The target is the nitrite reductase (NAD(P)H) small subunit from the Bacteroidota/Chlorobiota group, or possibly one domain of it.

Target sequence: MSEPHYKKVCKVSDLPNRRGRKFTIAEDTDIAVFKVGEKIYAVSNVCPHNQSNVMNEGYLDESLFVACPIHGWQFSLETGKVPPECKGLSASLETYEVKIENDEVWVEVKEKRKKWWF

Starting antibody Fv, with VH and VL each numbered sequentially: VH: QVQLLESGGKLVKPGGSLRLSCAASGFTVRLTNMIWIRQAPGKGLEWISYIFAGRRFAIYADSLMGRFTISRDNAKNSLYLQMNSLRTEDTAVYYCARKHTILDENGNPLPFYDHWGQGTLVTVSS VL: DIVMTQSPLSLPVTPGEPASISCRSSQSLADGLGNTYLEWYLQKPGQSPQLLIYLVSNRASGVPDRFSGSGSGTDFTLKISRVEAEDAGVYYCMQSLTVKVTFGGGTKVEIK

Modelled complex:
């Protein structure tokens, strides 16, 4: 049974409430991490609409949707999906599993680096 | 044909309240990001608020200090700006506009600000 | 917030001569697809602002070809090849990259 790989990105105390922080967890993978109360969410930092690396600068609403600061597209921190009120949009923001161990924030790494044969 | 028409501007005393309206035609306000911008007499243009498509979520210029609220009436296809605790520095022409990113056939975004309203004058004076 | 710095503040011009207006942004106005969101507006006396140029260099519908925009990164220019009396007014650059749009301070073009 294989387990997902996780990478430590910060301590819980390093995260501002309701404001995103950007982290690089792999060569081409940047994430935005949000702390809302005692819960921590990790999503791709790259807006799926225009490919801008900016979601850590997004605006967070009361319902855990983050709006991209470029074109205002909104995505759930929980599911990555757009609000149901925004019909016709199929774009989705990638979400990542988060673990907290000893006041440390660990985020799922979904793709491995290139293997040694490369 | 897209049109935006602001109304409700008038003379009010400091500390007063006023609601501005923006009637839209040619597009659906509920599905569109909308903006209020103002211009004090003889001065430049200032962004003041933005409301996100499909939701009640909005953001405001820090200079407003929480005194203004943007909202929609989807049944009337209209945008509102509720202004409270008015100050003399709020004297300005107020414009509504839409910020709309439409992709062309090649995926290139086309911003939409070519249909500003004509503005409505708010004067805050004793 | 993205700061837009515009120069000159005032530009007196003889009819028929060229005019050039500079705009600088505090950061790049490009999105991840490479599109640059810089617009130019003209506000004629007593009127609301009118769009002249979008995406740095594209003329809005009905704008005469004597108006041209150029630039990249953080430095942008509006040029009027031969100024006409009807071109008098205040010119504004604006970034529309972000939801919080911001404007240059304006350039007043006066016909002498």
């Amino acid at each position: 049974m294989s387990e997902p790989h996780y990478k430590k990105v910060c301590k819980v105390s390093d995260l501002p409430n309701r404001r995103g922080r950007k982290f690089t967890i792999a060569e081409d993978t940047d994430i935005a991490v949000f702390k809302v109360g005692e819960k921590i969410y990790a999503v791709s930092n790259v807006c799926p609409h225009n490919q801008s690396n900016v979601m850590n600068e997004g605006y967070l609403d009361e319902s855990l949707f983050v709006a991209c600061p470029i074109h205002g597209w909104q995505f759930s921190l929980e599911t990555g999906k757009v609000p149901p009120e925004c019909k016709g949009l199929s774009a989705s923001l990638e979400t990542y599993e988060v673990k907290i161990e000893n006041d440390e924030v660990w985020v799922e790494v979904k793709e491995k680096r290139k293997k040694w044969w490369f | 044909q897209v049109q935006l028409l602001e109304s409700g501007g008038k003379l009010v005393k400091p500390g007063g309240s006023l609601r501005l309206s923006c009637a839209a035609s040619g597009f659906t306000v509920r599905l569109t990001n909308m903006i209020w911008i103002r211009q004090a007499p003889g001065k430049g243009l200032e962004w003041i608020s933005y409301i996100f498509a499909g939701r009640r979520f909005a953001i405001y210029a820090d200079s407003l200090m929480g005194r203004f609220t943007i909202s929609r009436d989807n049944a009337k296809n209209s945008l509102y700006l509720q202004m409270n605790s008015l100050r003399t520095e709020d004297t300005a022409v107020y414009y509504c506009a839409r910020k709309h990113t439409i992709l062309d056939e090649n995926g290139n975004p086309l911003p939409f600000y070519d249909h500003w309203g004509q503005g409505t004058l708010v004067t805050v004076s004793s | 917030d993205i700061v837009m710095t515009q120069s000159p503040l005032s530009l007196p011009v003889t009819p028929g001569e060229p005019a050039s207006i500079s705009c600088r942004s505090s950061q790049s106005l490009a999105d991840g697809l490479g599109n640059t969101y810089l617009e130019w507006y003209l506000q004629k006396p007593g009127q609301s602002p009118q769009l002249l140029i979008y995406l740095v260099s594209n003329r809005a519908s009905g704008v005469p070809d004597r108006f041209s925009g150029s630039g990249s990164g953080t430095d942008f220019t509006l040029k009027i090849s031969r100024v006409e009396a009807e071109d008098a007014g205040v010119y504004y650059c604006m970034q529309s990259l972000t939801v919080k749009v911001t404007f240059g301070g304006g350039t007043k073009v006066e016909i002498k």

None of these binders has been made or assayed, so all structures and effects on binding are predictions.

The first variant combines VH Y50M and VL Y37T. In the starting design, VH Y50 in CDR-H2 grazes target H71 and G72, while VL Y37 in CDR-L1 hydrogen-bonds to target H71. Computed binding goes down sharply, and no reliable complex emerges. Threonine is probably too short to reach the histidine, though losing either aromatic ring could be responsible.

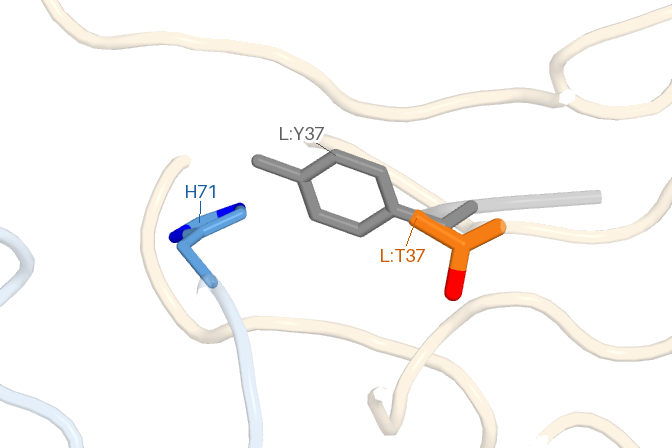
VL Y37T beside target H71, with the old side chain in gray, the new one in orange and the target in blue. In every panel, a dashed line is a polar contact in that particular model; some don't hold up in repeat predictions, and the text doesn't count them.

VH K99Q is paired with VL L97F. VH K99 in CDR-H3 lies at the edge of target I70, and VL L97 in CDR-L3 packs against the same residue. The pair is predicted to be advantageous and becomes the parent sequence. VH Q99 now brushes target H71 and W73, and VL F97 keeps the isoleucine contact. VH P109 settles against target H49, H71 and L89, while VH L103 leaves target H49. A neutral amide may suit this partly hydrophobic patch better than lysine's charge, but the two effects are not separated.

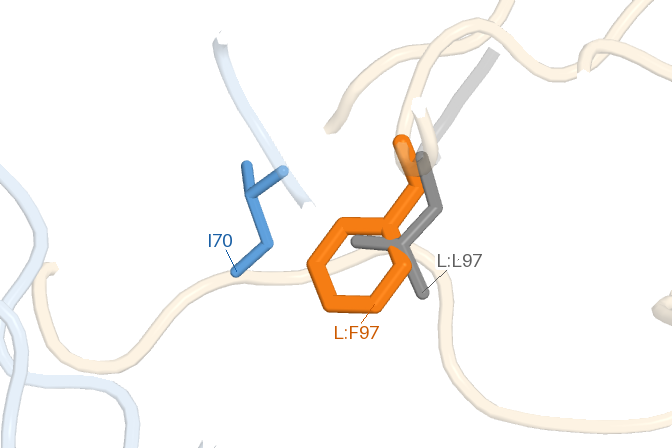
VL L97F beside target I70.

The next variant carries VL L33N and T98S. VL L33 lies against target N50 and Q51 and makes a main-chain hydrogen bond with the former, while VL T98 only skims target P69 and I70. Both substitutions together are predicted to be tolerated, with little change, and the parent stays. VL N33 preserves the leucine's contacts and adds a hydrogen bond to the target H49 backbone, and VH Y50 bonds to the target H71 backbone. These gains may be offset by VH P109 slipping off target H71 and L89.

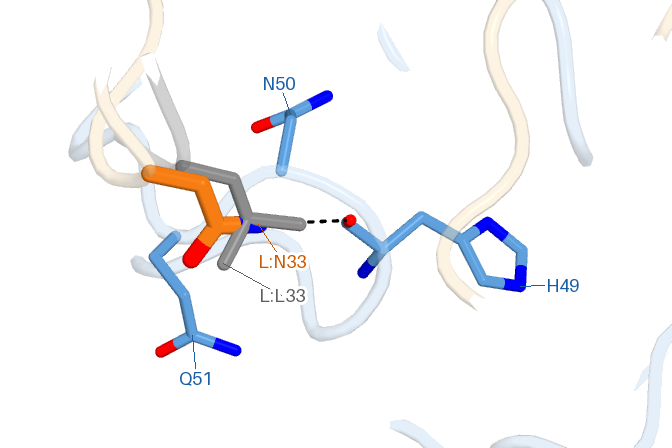
VL L33N with target H49, N50 and Q51.

VH R55K and VL L33G alter separate loops. VH R55 in CDR-H2 forms a salt bridge with target D61 and rests on target F65 and Q74; VL L33 meets target N50 and Q51. The calculation strongly disfavors this variant and finds no dependable binding mode. Lysine keeps the charge, whereas glycine removes all side-chain packing and may loosen CDR-L1, which makes it a plausible but unproven cause.

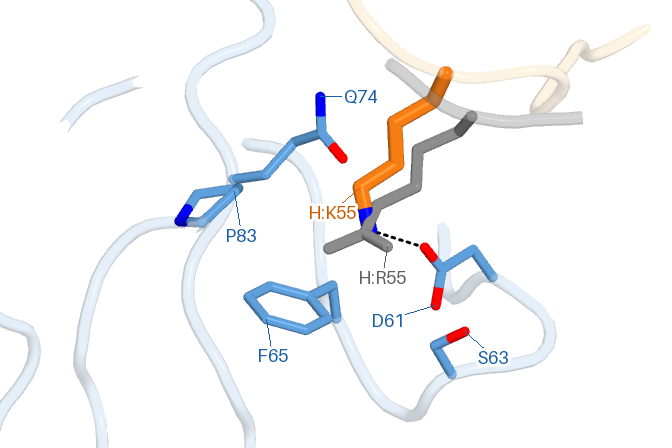
VH R55K with target D61, S63, F65, Q74 and P83.

VH N33D and L103E introduce two acidic groups. VH N33 in CDR-H1 is marginally in contact with target H71, G72 and W73, as VH L103 is with target L89. Computed binding is essentially unchanged, and the parent is retained. VH D33 stays near target H71 and G72, and VH E103 has no persistent partner. VL V99 gains a main-chain bond with target I70, while VH P109 loses some packing. Both substituted sites appear peripheral enough to accept a charge.

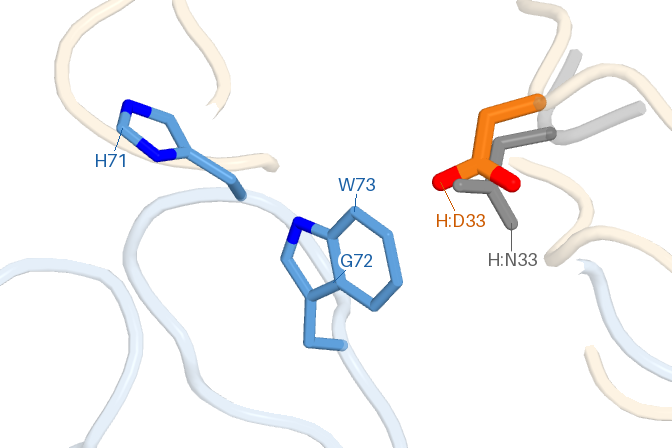
VH N33D with target H71, G72 and W73.

VH I59W and VL K100G replace two residues that both pack against target Y59. This combination is predicted to be highly damaging, and the complex can no longer be modelled with confidence. Tryptophan may crowd the tyrosine from one side while glycine withdraws support from the other.

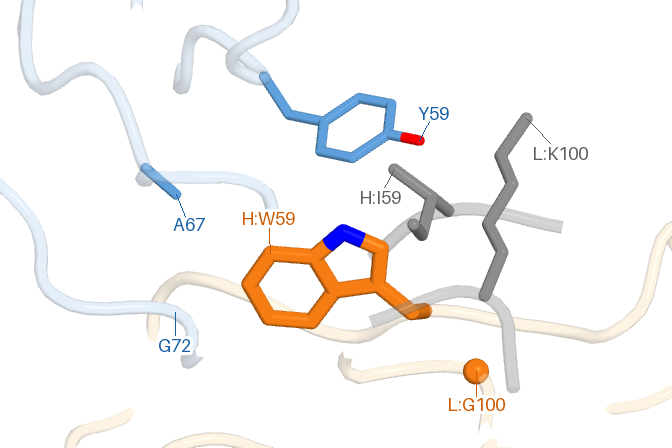
VH I59W and VL K100G with target Y59, A67 and G72.

In the following variant, VH Y50F accompanies VL G32D. VH Y50 sits loosely by target H71 and G72, and VL G32 uses its backbone to hydrogen-bond with target N50 and S52. Computed binding falls steeply, leaving no credible docked structure. A side chain at VL position 32 could disrupt this close backbone approach. The missing tyrosine hydroxyl may also matter, since both substitutions of VH Y50 occur in strongly disfavored pairs.

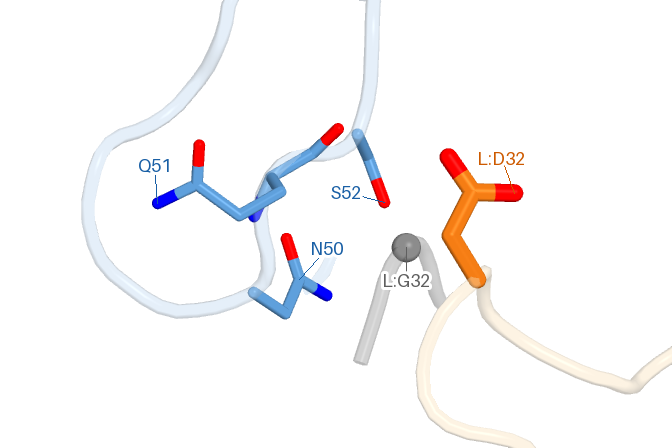
VL G32D with target N50, Q51 and S52.

VH F52L and F57N change two aromatic residues of CDR-H2. VH F52 covers target Y59, A67 and G72, and VH F57 lies along the strand formed by target Y59, L60 and D61. The pair is heavily disfavored by the calculation, with no trustworthy pose. Shrinking one side chain and making the other polar probably removes too much nonpolar cover from the strands.

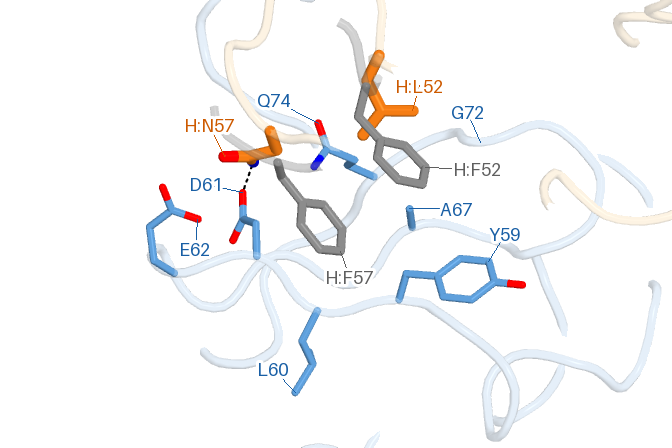
VH F52L and F57N with target Y59, L60, D61, E62, A67, G72 and Q74.

VH N33L and T101V make two polar positions hydrophobic. VH N33 is close to target H71, G72 and W73, and VH T101 lightly touches target W73. Computed binding goes down. VH V101 does pack on the tryptophan, but VH L33 remains a marginal contact, and VH P109 parts from target H71 and L89. That same loss occurs in tolerated variants, so the contacts do not fully explain the decline.

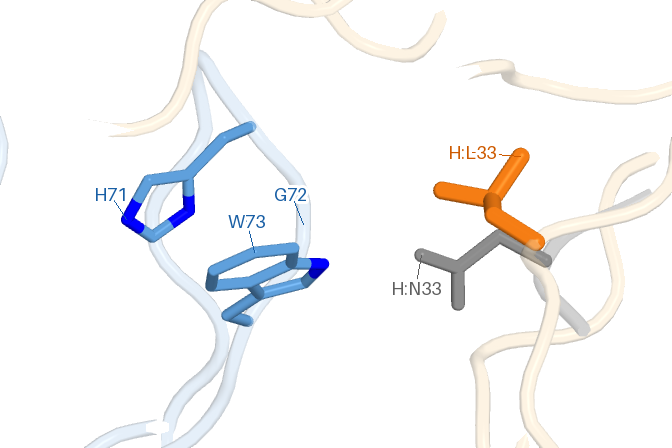
VH N33L with target H71, G72 and W73.

VH R55L and VL L33Y revisit the arginine that pairs with target D61 and the leucine that rests on target N50 and Q51. The variant is predicted to be severely damaging. VH L55 retains only target Q74, and VH P109 loses target L89. VL Y33 keeps the leucine's contacts, reaches target H49 and hydrogen-bonds to target Q51. The bulky ring may strain the fit despite these additions, or leucine may be ill suited to the acidic surface near VH position 55.

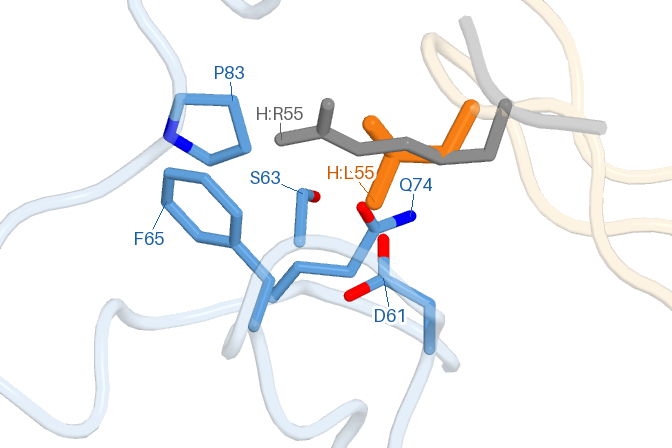
VH R55L with target D61, S63, F65, Q74 and P83.

VH R55S is then combined with VH F57L. The arginine engages target D61, F65 and Q74, and the phenylalanine packs along target Y59, L60 and D61. Computed binding goes up, and this variant becomes the parent sequence. VH S55 only grazes target D61 and Q74, so the salt bridge is dispensable here, while VH L57 keeps the strand contacts. VH T101 gains a hydrogen bond to target W73, and VL Y37 packs on target I70. VH A53 loses its backbone bond to target Q74, and VL K100 leaves target Y59. Smaller CDR-H2 side chains may let the other loops seat more closely.

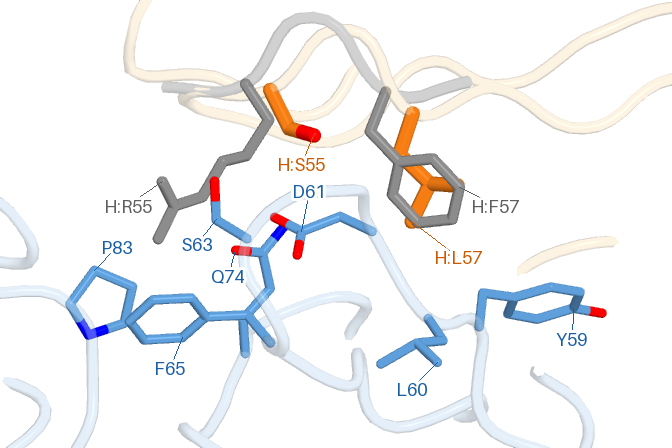
VH R55S and F57L with target Y59, L60, D61, S63, F65, Q74 and P83.

On this parent, VH L31K is paired with VL G32N. VH L31 is on the fringe of target W73 and E85, and VL G32 makes its backbone bonds to target N50 and S52. The calculation disfavors the pair by a wide margin. VH K31 finds no stable partner, and VL N32 trades the glycine's bonds for one to the target Q51 backbone. VH Q99 and T101 also lose their hydrogen bonds to target H71 and W73, suggesting that a disturbance in CDR-L1 could shift the whole interface.

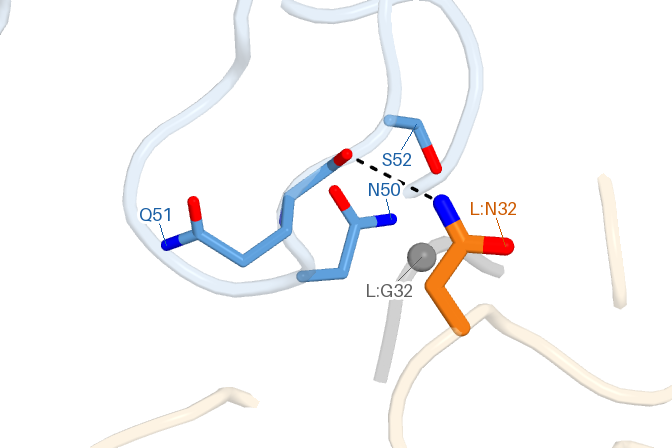
VL G32N with target N50, Q51 and S52.

The reversion VH L57F comes with VL T98L. VH L57 lies along target Y59, L60 and D61, and VL T98 has only a slight contact with target P69 and I70. This variant is predicted to be damaging. Both new residues keep the same partners, but the bond from VH T101 to target W73 and the packing of VL Y37 on target I70 disappear. Both contacts arrived with VH L57, which points to leucine as the better fit, although VL T98L may contribute.

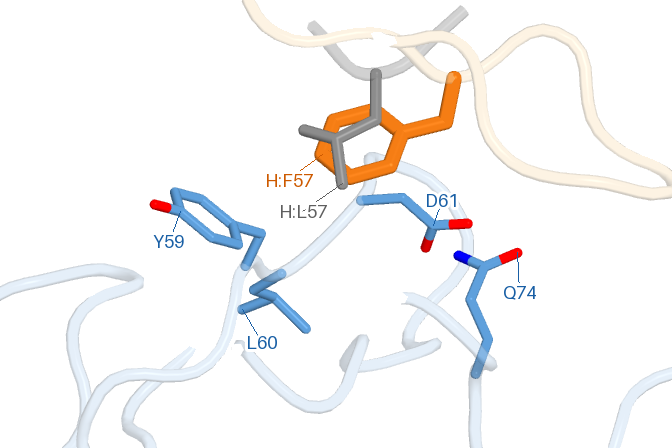
VH L57F with target Y59, L60, D61 and Q74.

Another reversion, VL F97L, is combined with VL T98S. VL F97 packs on target I70, with VL T98 just within reach of target P69 and I70. The changes are predicted to be tolerated, with no clear gain, so the parent is kept. The contacts are unaltered, and either hydrophobic residue seems adequate at VL position 97. This suggests, without isolating it, that VH K99Q supplied most of the earlier benefit.

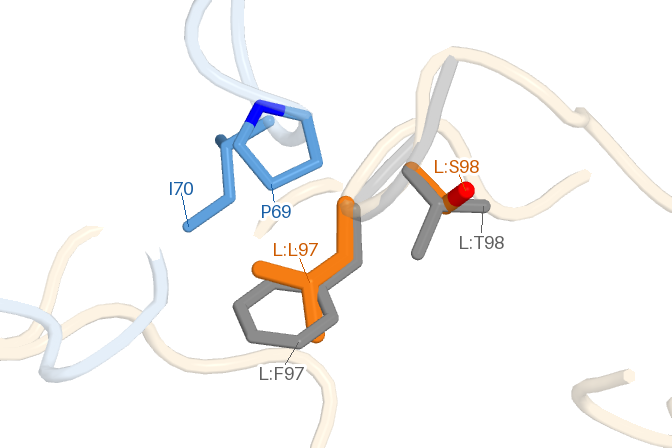
VL F97L and T98S with target P69 and I70.

VH R56Y and Q99H replace a residue salt-bridged to target E62 and one hydrogen-bonded to the target H71 backbone. Computed binding decreases. VH Y56 makes no lasting contact, and VH H99 packs against target H71 without the bond. VH N108 and P109 also leave target H49. New hydrogen bonds to target Q74 from VH A53 and S55 apparently fail to compensate for these losses.

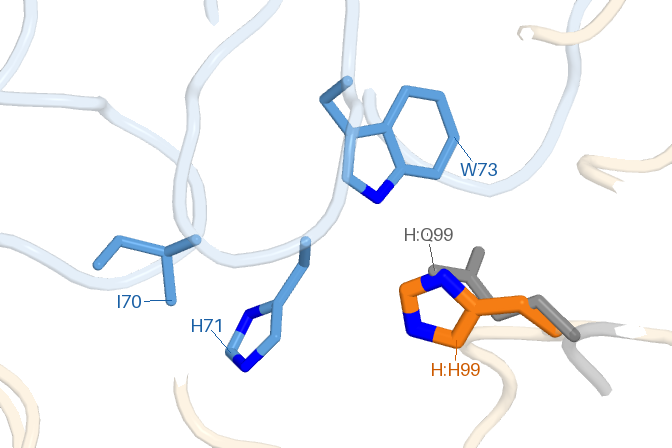
VH Q99H with target I70, H71 and W73.

VH G107R and VL G32A add side chains to two glycines. VH G107 skirts target G88 and L89, whereas VL G32 is bonded through its backbone to target N50 and S52. The predicted damage is large. VH R107 has no consistent partner, and VL A32 touches target Q51 but forfeits the glycine's bonds. The VH Q99 and T101 hydrogen bonds are lost as well. Every replacement of VL G32 occurs in a strongly disfavored pair, which suggests that even a methyl group is too much here.

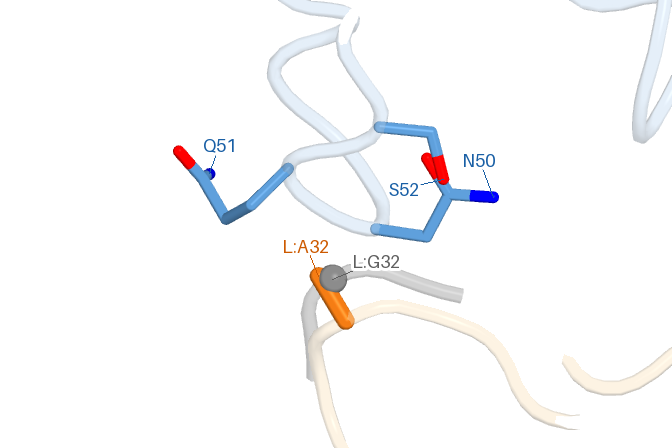
VL G32A with target N50, Q51 and S52.

VH Q99E and P109S both lie in CDR-H3. VH Q99 hydrogen-bonds to the target H71 backbone, and VH P109 nestles among target H49, H71, W73 and L89. Computed binding drops substantially. VH E99 has no steady contact, VH S109 retains only target W73, and VH T101 and N108 lose their hold on target W73 and H49, respectively. A carboxylate cannot donate a hydrogen bond as the amide can, and serine probably offers neither the rigidity nor the nonpolar surface of proline.

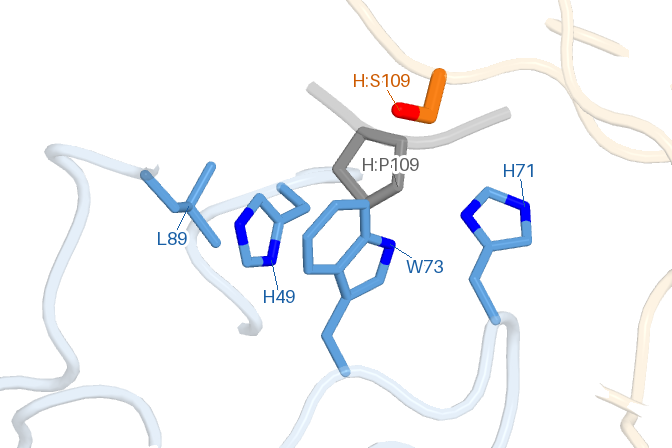
VH P109S with target H49, H71, W73 and L89.

The best design overall carries VH R55S, F57L and K99Q together with VL L97F. Its computed binding is far better than that of the starting design, and its interface is modelled with confidence.

Final sequence: VH: QVQLLESGGKLVKPGGSLRLSCAASGFTVRLTNMIWIRQAPGKGLEWISYIFAGSRLAIYADSLMGRFTISRDNAKNSLYLQMNSLRTEDTAVYYCARQHTILDENGNPLPFYDHWGQGTLVTVSS VL: DIVMTQSPLSLPVTPGEPASISCRSSQSLADGLGNTYLEWYLQKPGQSPQLLIYLVSNRASGVPDRFSGSGSGTDFTLKISRVEAEDAGVYYCMQSFTVKVTFGGGTKVEIK

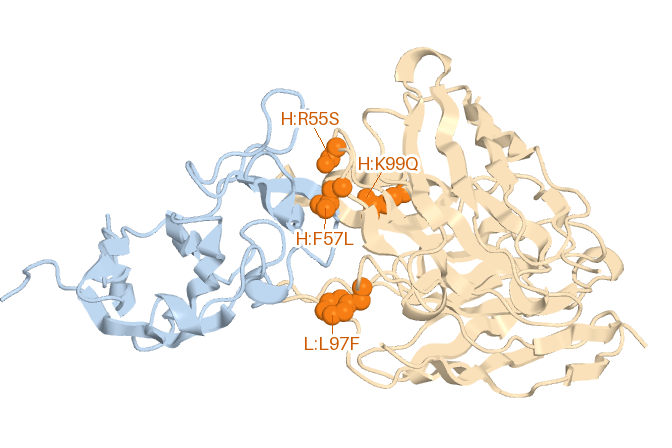
The final complex, with the target in pale blue, the binder in pale orange and the side chains that differ from the start as orange spheres.

The predictions favor nonpolar cover of the strand surface around target Y59, supplied by VH F52, L57 and I59 and by VL V99, whose backbone also pairs with target P69. Target I70 takes leucine or phenylalanine at VL position 97, alongside VL Y37. Around target H49, H71 and W73, the preferred arrangement is a compact proline at VH position 109, flanked by neutral hydrogen-bonding residues in VH Q99 and T101. The target loop from N50 to S52 is best met by the CDR-L1 backbone, with glycine at VL position 32 and a medium-sized leucine or asparagine at position 33. VH R30 and R56 provide salt bridges to target E85 and E62, whereas a small serine suffices at VH position 55.

The calculations argue against any side chain at VL position 32, a charge or ring at VH position 99, and a polar replacement for VH P109. They also discourage replacing VH Y50 or VL Y37, and either crowding or stripping the packing around target Y59. Because all substitutions are made in pairs, these preferences for individual positions remain inferences.